# Reshaping a minibinder against an exonuclease domain

The starting design is a helical minibinder of 87 residues. It sits with its second helix against the target, while its first helix, fourth helix and tail add further contacts. The target is an exonuclease domain-containing protein from Candidatus Absconditabacteria, or possibly one domain of it.

Target sequence: MIVVDIEATGLDPQTCSILSIGAISLNKPEKTFYGECKIWDGANYTQEALDINGFSIEEITDNSKQSEIKLMKKFLSWLEQFDEKIIAGQHPHALDVPIMKEACKRGGINYPLTQKTVDLHACFYYYLISNGEDIPIKEDGNSDISLDSIATYFNLGEEPQPHNALTGAKYEAECFSRIFYGKNLLPEFS

Starting binder: DLLSAFYKVARKVMKKKGGSFRHLIKRFYIFVYFNKKKKGNDGLSAEQIALTAKMYAAAKAYVDTGDEKYLKEFKELAKEFVRKYAN

This is the structural model for those sequences.
């Protein structure tokens, strides 16, 4: 299982650009990936998205950085070392997978994985049920489970610095390890 | 405007503290983004604007003073916003 976190210039897969990809193998957590890219020509971006992701306009337009498709090809190549390439994270089928699929399409390659992913929210929902615990529900009937609530439940503390897609993926991977195995995965969360 | 000022200050806080806090502000951003798409503007209610203004004031106070009580206040206000409005 490969835990992935993506930083992008927006939430519309057809118009946004990937800015960075972070990934970690849950089964072999020493195997990590981190890469950044510049935006593709004509990509939509907003100052709000850049502020949230911690990038500047100068950084995302830096011509010394690799292209989005070069980053995608490096990530897909890195995945080939694993027999199991199942993507995991926070709702990856709704955000990360569509963004990666559109990036591959722009670059003239097929995205080789399916939309079958492992969702952290769904795993923690099951974890609570299996332990006989109540599901936190908002007054409107929606789930109150979030990455923050999962991390608080396991007393993980704050995400370690630097705050990027790799440290984000590691934070989520620690949550998965606590849910699946009841074990600390990474030394920074011990 | 309020949202632009908020994101600029929130960026400064996230550079120092990140973590669960960064994910909380991302959920706020996602809510505002899709709310704009639905309504064709920011479309925030008076209650949502008032809470965002409180979040901004706490975040700015933290940046200006370094006092951790304002960071705690900002986090609790952001949790309240996300719990009440963001799905």
């Amino acid at each position: 299982m490969i835990v992935v976190d993506i930083e992008a210039t927006g939430l519309d897969p057809q118009t946004c650009s990937i800015l960075s990809i972070g990934a970690i193998s849950l089964n072999k957590p020493e195997k990590t990936f981190y890469g950044e890219c510049k935006i593709w020509d004509g990509a939509n971006y907003t100052q709000e998205a850049l502020d949230i992701n911690g990038f500047s306009i100068e950084e995302i337009t830096d011509n010394s950085k690799q292209s989005e498709i070069k980053l995608m090809k490096k990530f897909l190549s890195w995945l080939e070392q694993f027999d199991e390439k199942i993507i995991a994270g926070q709702h990856p089928h709704a955000l990360d997978v569509p963004i990666m699929k559109e990036a591959c399409k722009r670059g003239g390659i097929n995205y080789p994985l399916t939309q079958k992913t492992v969702d952290l929210h769904a795993c923690f929902y099951y974890y609570l049920i299996s332990n006989g615990e109540d599901i936190p529900i908002k007054e409107d009937g929606n789930s109150d489970i979030s990455l923050d609530s999962i991390a608080t439940y396991f007393n993980l503390g704050e995400e370690p610095q630097p705050h990027n897609a790799l440290t984000g993926a590691k934070y989520e991977a620690e949550c998965f390890s606590r849910i699946f195995y009841g074990k600390n995965l990474l030394p920074e969360f011990s | 405007d309020l949202l632009s000022a908020f994101y600029k200050v929130a960026r400064k806080v996230m550079k120092k503290k990140g973590g669960s806090f960064r994910h909380l502000i991302k959920r706020f951003y996602i809510f505002v983004y899709f709310n704009k798409k639905k309504k064709g503007n920011d479309g925030l209610s008076a209650e949502q604007i008032a809470l965002t203004a409180k979040m901004y004031a706490a975040a700015k106070a933290y940046v200006d003073t370094g006092d951790e009580k304002y960071l705690k206040e900002f986090k609790e206000l952001a949790k309240e916003f996300v719990r009440k409005y963001a799905n």

On the binder's second helix, R22 and K26 pair with target E7, while Y29, I30, Y33 and F34 gather around target L11. The first helix rests on target E48, D51 and I52, and the binder's far end reaches target K138 and D144. All structures and outcomes here come from computational prediction, not measurement.

## Round 1

Q: Is the R11Q variant predicted to bind more strongly or weakly than the starting design, our first reference?

A: More weakly, so the reference stays. On the first helix, R11 forms a salt bridge with target D51 and hydrogen bonds to the backbone of target G54 and F55. Glutamine only rests against D51, probably lacking the charge and reach for more.

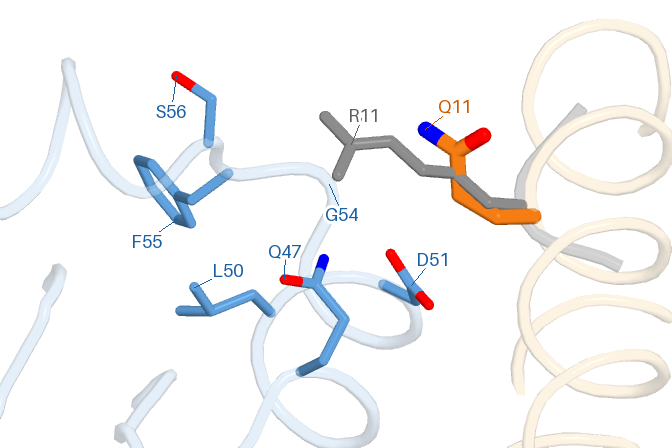
R11Q near target D51, G54 and F55, with the old side chain gray, the new one orange and target residues blue. Dashes in these pictures mark polar contacts in a single prediction; the text goes by what most predictions agree on, which may be fewer bonds.

## Round 2

Q: Does R83H weaken or strengthen predicted binding?

A: It strengthens it, and H83 joins the reference. On the fourth helix, arginine merely lies against target D144, whereas histidine hydrogen bonds to it. The shorter side chain may place its donor better for this carboxylate.

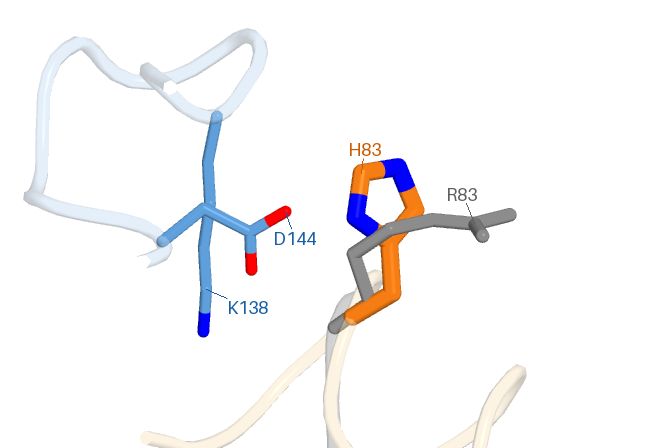
R83H beside target K138 and D144.

## Round 3

Q: What does R27Y do to modelled binding?

A: Decline, and a large one, so R27 stays. This second-helix arginine touches target S146. With tyrosine, the binder cannot be placed reliably, leaving no new contacts to interpret. A rigid ring may fit poorly here.

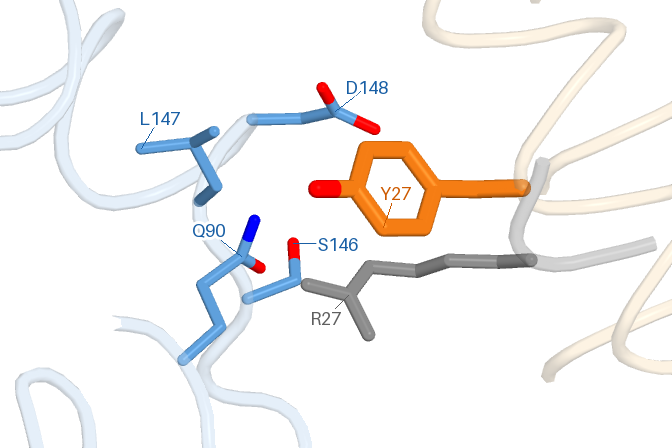
R27Y laid onto the reference pose, near target Q90, S146, L147 and D148.

## Round 4

Q: With Y7F, K8S and F34Y, is the binder expected to be stronger or weaker than the reference?

A: Neither; it is about on par, and none is kept. On the first helix, F7 retains target E48 but loses target I52, while position 8 only grazes target D51 either way. On the second helix, either ring at 34 covers target L11.

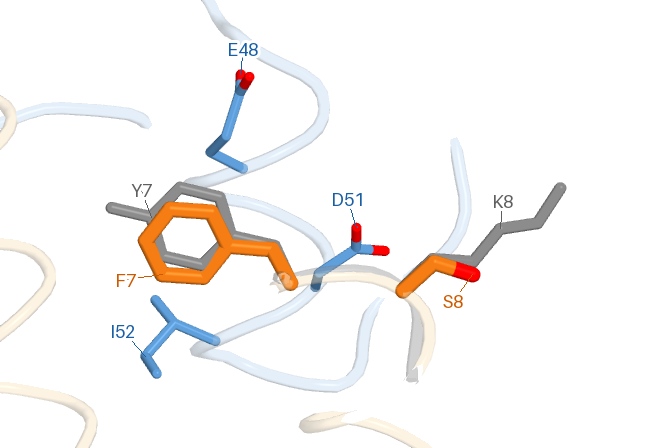
Y7F and K8S near target E48, D51 and I52.

## Round 5

Q: Does F34Y alone weaken or strengthen computed binding?

A: Neither; it holds steady, and F34 stays. The ring still meets target L11, and the added hydroxyl finds no partner. This suggests that Y7F and K8S together are also roughly neutral.

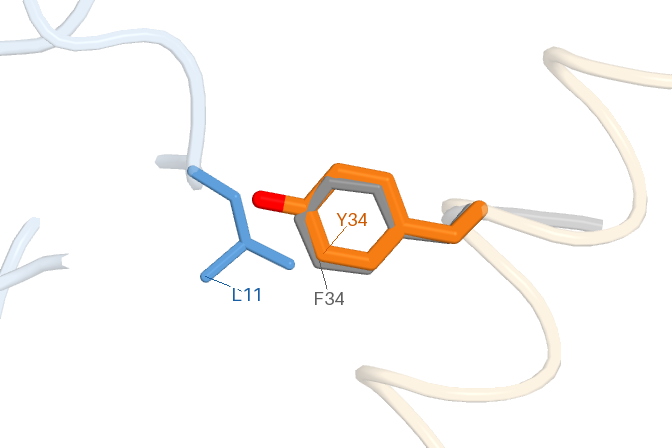
F34Y beside target L11.

## Round 6

Q: What verdict describes the predicted effect of Y7F, K8S and K79R?

A: Improvement, and all three enter the reference. Positions 7 and 8 behave as in round 4. On the fourth helix, K79 has no stable partner, but arginine forms a salt bridge with target D148 and a hydrogen bond to target T152. Its longer reach is the likeliest explanation, although K79R is not tested alone.

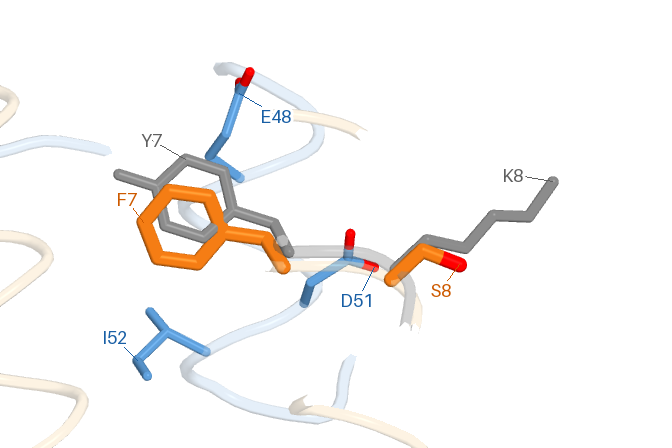
Y7F and K8S with target E48, D51 and I52.

## Round 7

Q: Is the A86M variant modelled as a stronger or weaker binder than the reference?

A: Much weaker, so A86 stays. Either residue at this tail position hydrogen bonds to target K138 through its backbone. Elsewhere, binder H83 loses its packing against target D144, and binder R27 nears the similarly charged target K138. The extra bulk may shift this end, but the contacts do not clearly explain so large a drop.

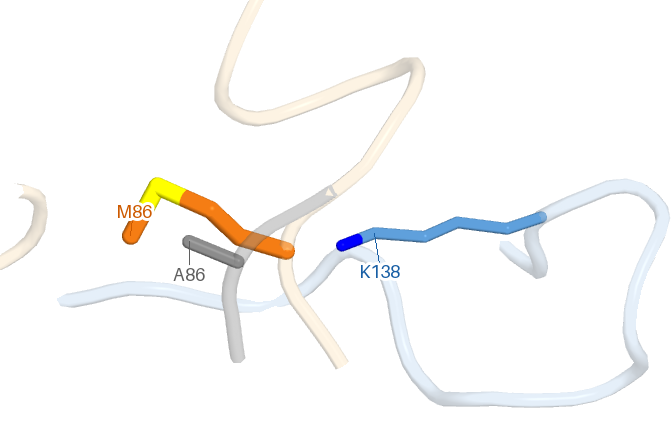
A86M beside target K138.

## Round 8

Q: Do R22Q, K37E and N87S weaken or strengthen predicted binding?

A: They weaken it greatly and are dropped. On the second helix, Q22 gives up arginine's salt bridges to target E7 and E159, and E37 loses lysine's bridge to target D12. Terminal position 87 stays marginal. Removing positive charge opposite these acids probably hurts, though no single replacement can be blamed.

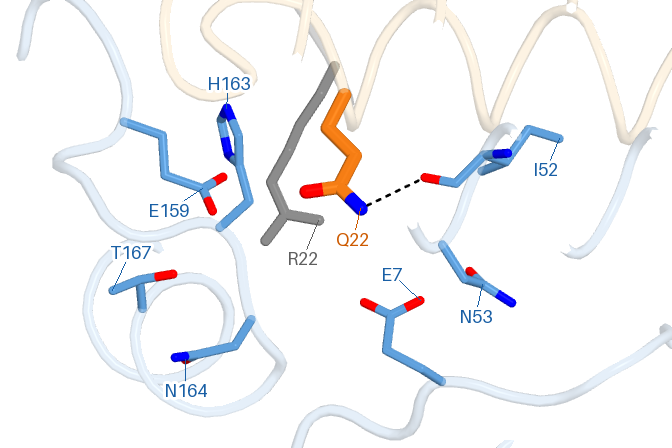
R22Q among target E7, E159, H163 and N164.

## Round 9

Q: What is the computed consequence of M14R, K26V and Y33M?

A: Decline, a steep one, and the reference stands. There, binder M14 lies against target I52, K26 pairs with target D5 and E7, and Y33 covers target L11. The variant has no trustworthy placement. Lost charge pairing and disturbed hydrophobic packing are both plausible causes.

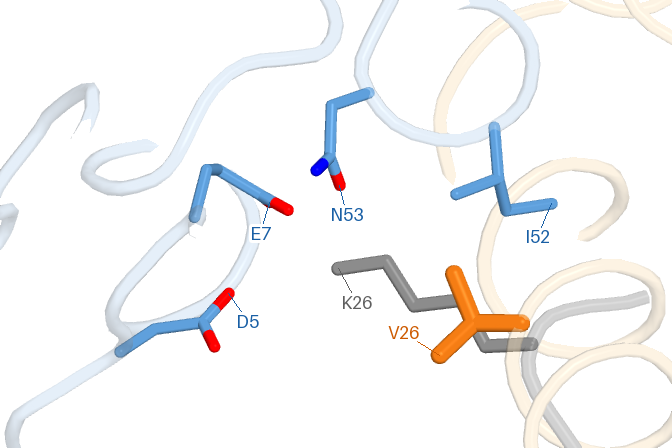
K26V laid onto the reference pose, near target D5, E7 and I52.

## Round 10

Q: Do I30V and V82D give a stronger or weaker predicted binder?

A: Stronger, and both are carried forward. On the second helix, the smaller V30 still touches target L11. On the fourth, D82 keeps the backbone hydrogen bond to target K138 but brings a negative charge near target D144. These contacts do not explain the gain.

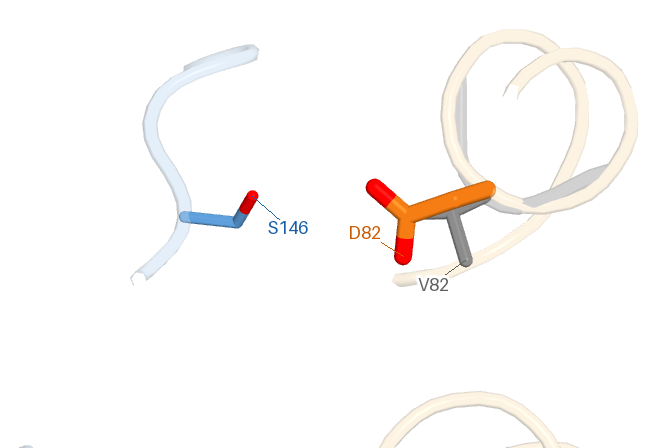
V82D near target S146.

## Round 11

Q: Are R11K, K16H and Y33F expected to weaken or strengthen binding?

A: To weaken it sharply, so none is kept. K11 preserves the salt bridge to target D51 but loses the hydrogen bonds to the backbone of target G54 and F55. Binder H16 keeps its backbone bond to target Q161, and F33 still meets target L11. Suspicion falls on position 11, where charge alone may not suffice.

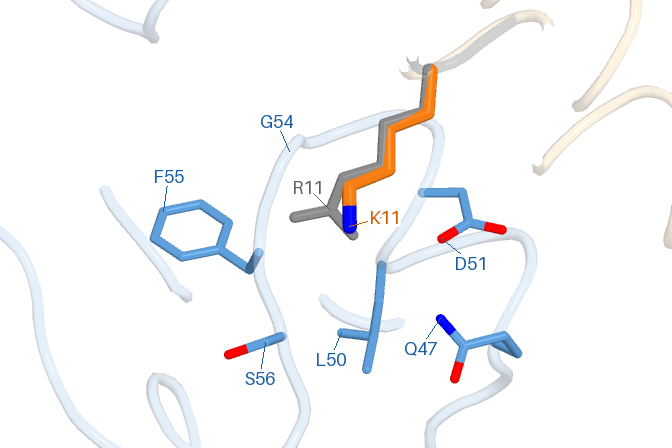
R11K near target D51, G54 and F55.

## Round 12

Q: Which word sums up the modelled effect of R79K and D82V?

A: Decline, so R79 and D82 remain. Both replacements restore starting residues. Lysine loses the salt bridge to target D148, and valine now only brushes target K138. This fits a useful role for R79 without separating the two effects.

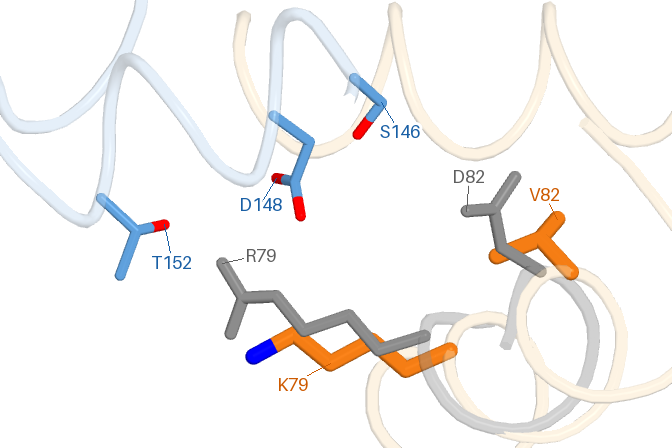
D82V and R79K near target S146, D148 and T152.

## Round 13

Q: Is a variant with R11K, K17S and R27E computed to bind more strongly or weakly?

A: Far more weakly, and it is set aside. K11 again holds target D51 without the backbone bonds. Loop position 17 loses only faint contacts. E27 leaves target S146 and adds negative charge near an acidic surface, which may compound the loss at 11.

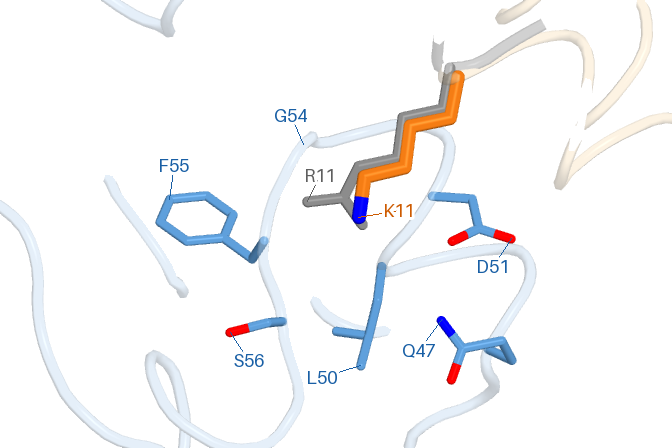
R11K with target D51, G54 and F55.

## Round 14

Q: Do R11Y, S20M and R22S weaken or strengthen modelled binding?

A: They weaken it severely, leaving the reference unchanged. Y11 lies against target D51 and G54 without arginine's polar bonds. On the second helix, M20 trades serine's hydrogen bond to target D148 for a backbone bond to target E158, and S22 loses the bridges to target E7 and E159. Any of these losses could contribute.

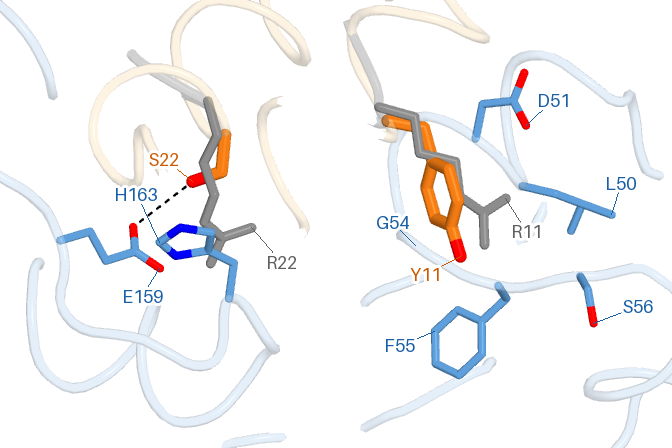
R11Y and R22S near target D51, G54, E159 and H163.

## Round 15

Q: How does predicted binding respond to Y85Q?

A: Decline, by a wide margin, so Y85 stays. This fourth-helix tyrosine hardly reaches target K138, yet the variant finds no dependable position on the target. Interface contacts do not explain this; the ring may support the binder's own fold.

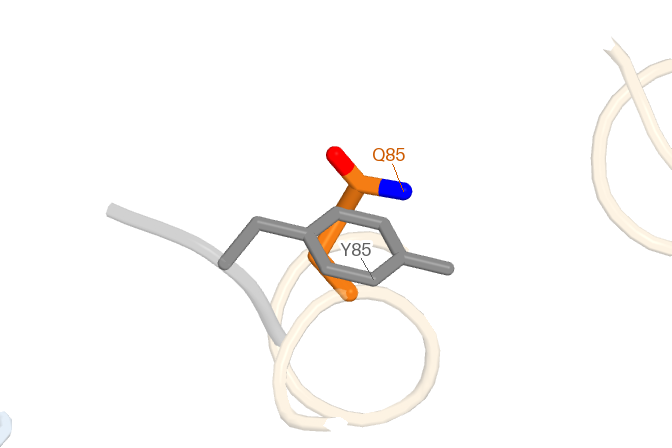
Y85Q, with no target residue close enough to be drawn.

## The final design and what the target wants

The best design is the reference from round 10, carrying Y7F, K8S, I30V, K79R, V82D and R83H. It is predicted to bind far better than the start, with a confidently modelled interface.

Final binder: DLLSAFFSVARKVMKKKGGSFRHLIKRFYVFVYFNKKKKGNDGLSAEQIALTAKMYAAAKAYVDTGDEKYLKEFKELAREFDHKYAN

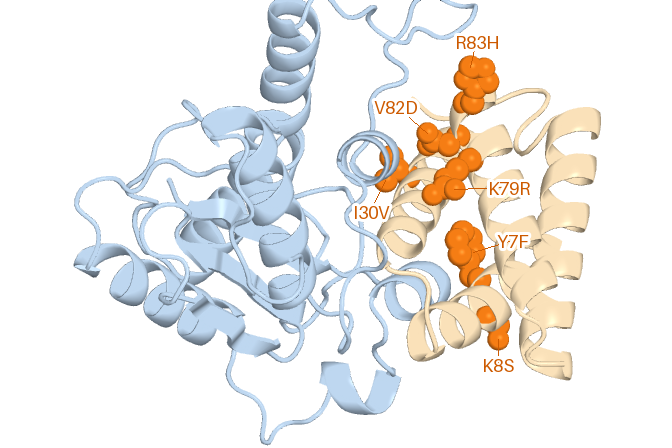
The final complex, with the target pale blue, the binder pale orange and side chains that differ from the start as orange spheres.

The predictions favor positive charges and hydrogen bond donors facing the target's acids. On the binder, that means arginine at 11 for target D51 and the nearby backbone, R22 for target E7 and E159, K26 for target E7, R79 for target D148, and histidine at 83 for target D144. Single replacements support the choices at 11 and 83, while the others rest on combined changes.

They also favor a hydrophobic cluster at binder positions 29, 30, 33 and 34 around target L11, with valine accepted at 30 and either phenylalanine or tyrosine at 34. Binder positions 7 and 8 appear tolerant. The changes to avoid, by these predictions, are stripping the paired positive charges, exchanging R11 even for lysine, and placing tyrosine at 27, glutamine at 85 or methionine at 86.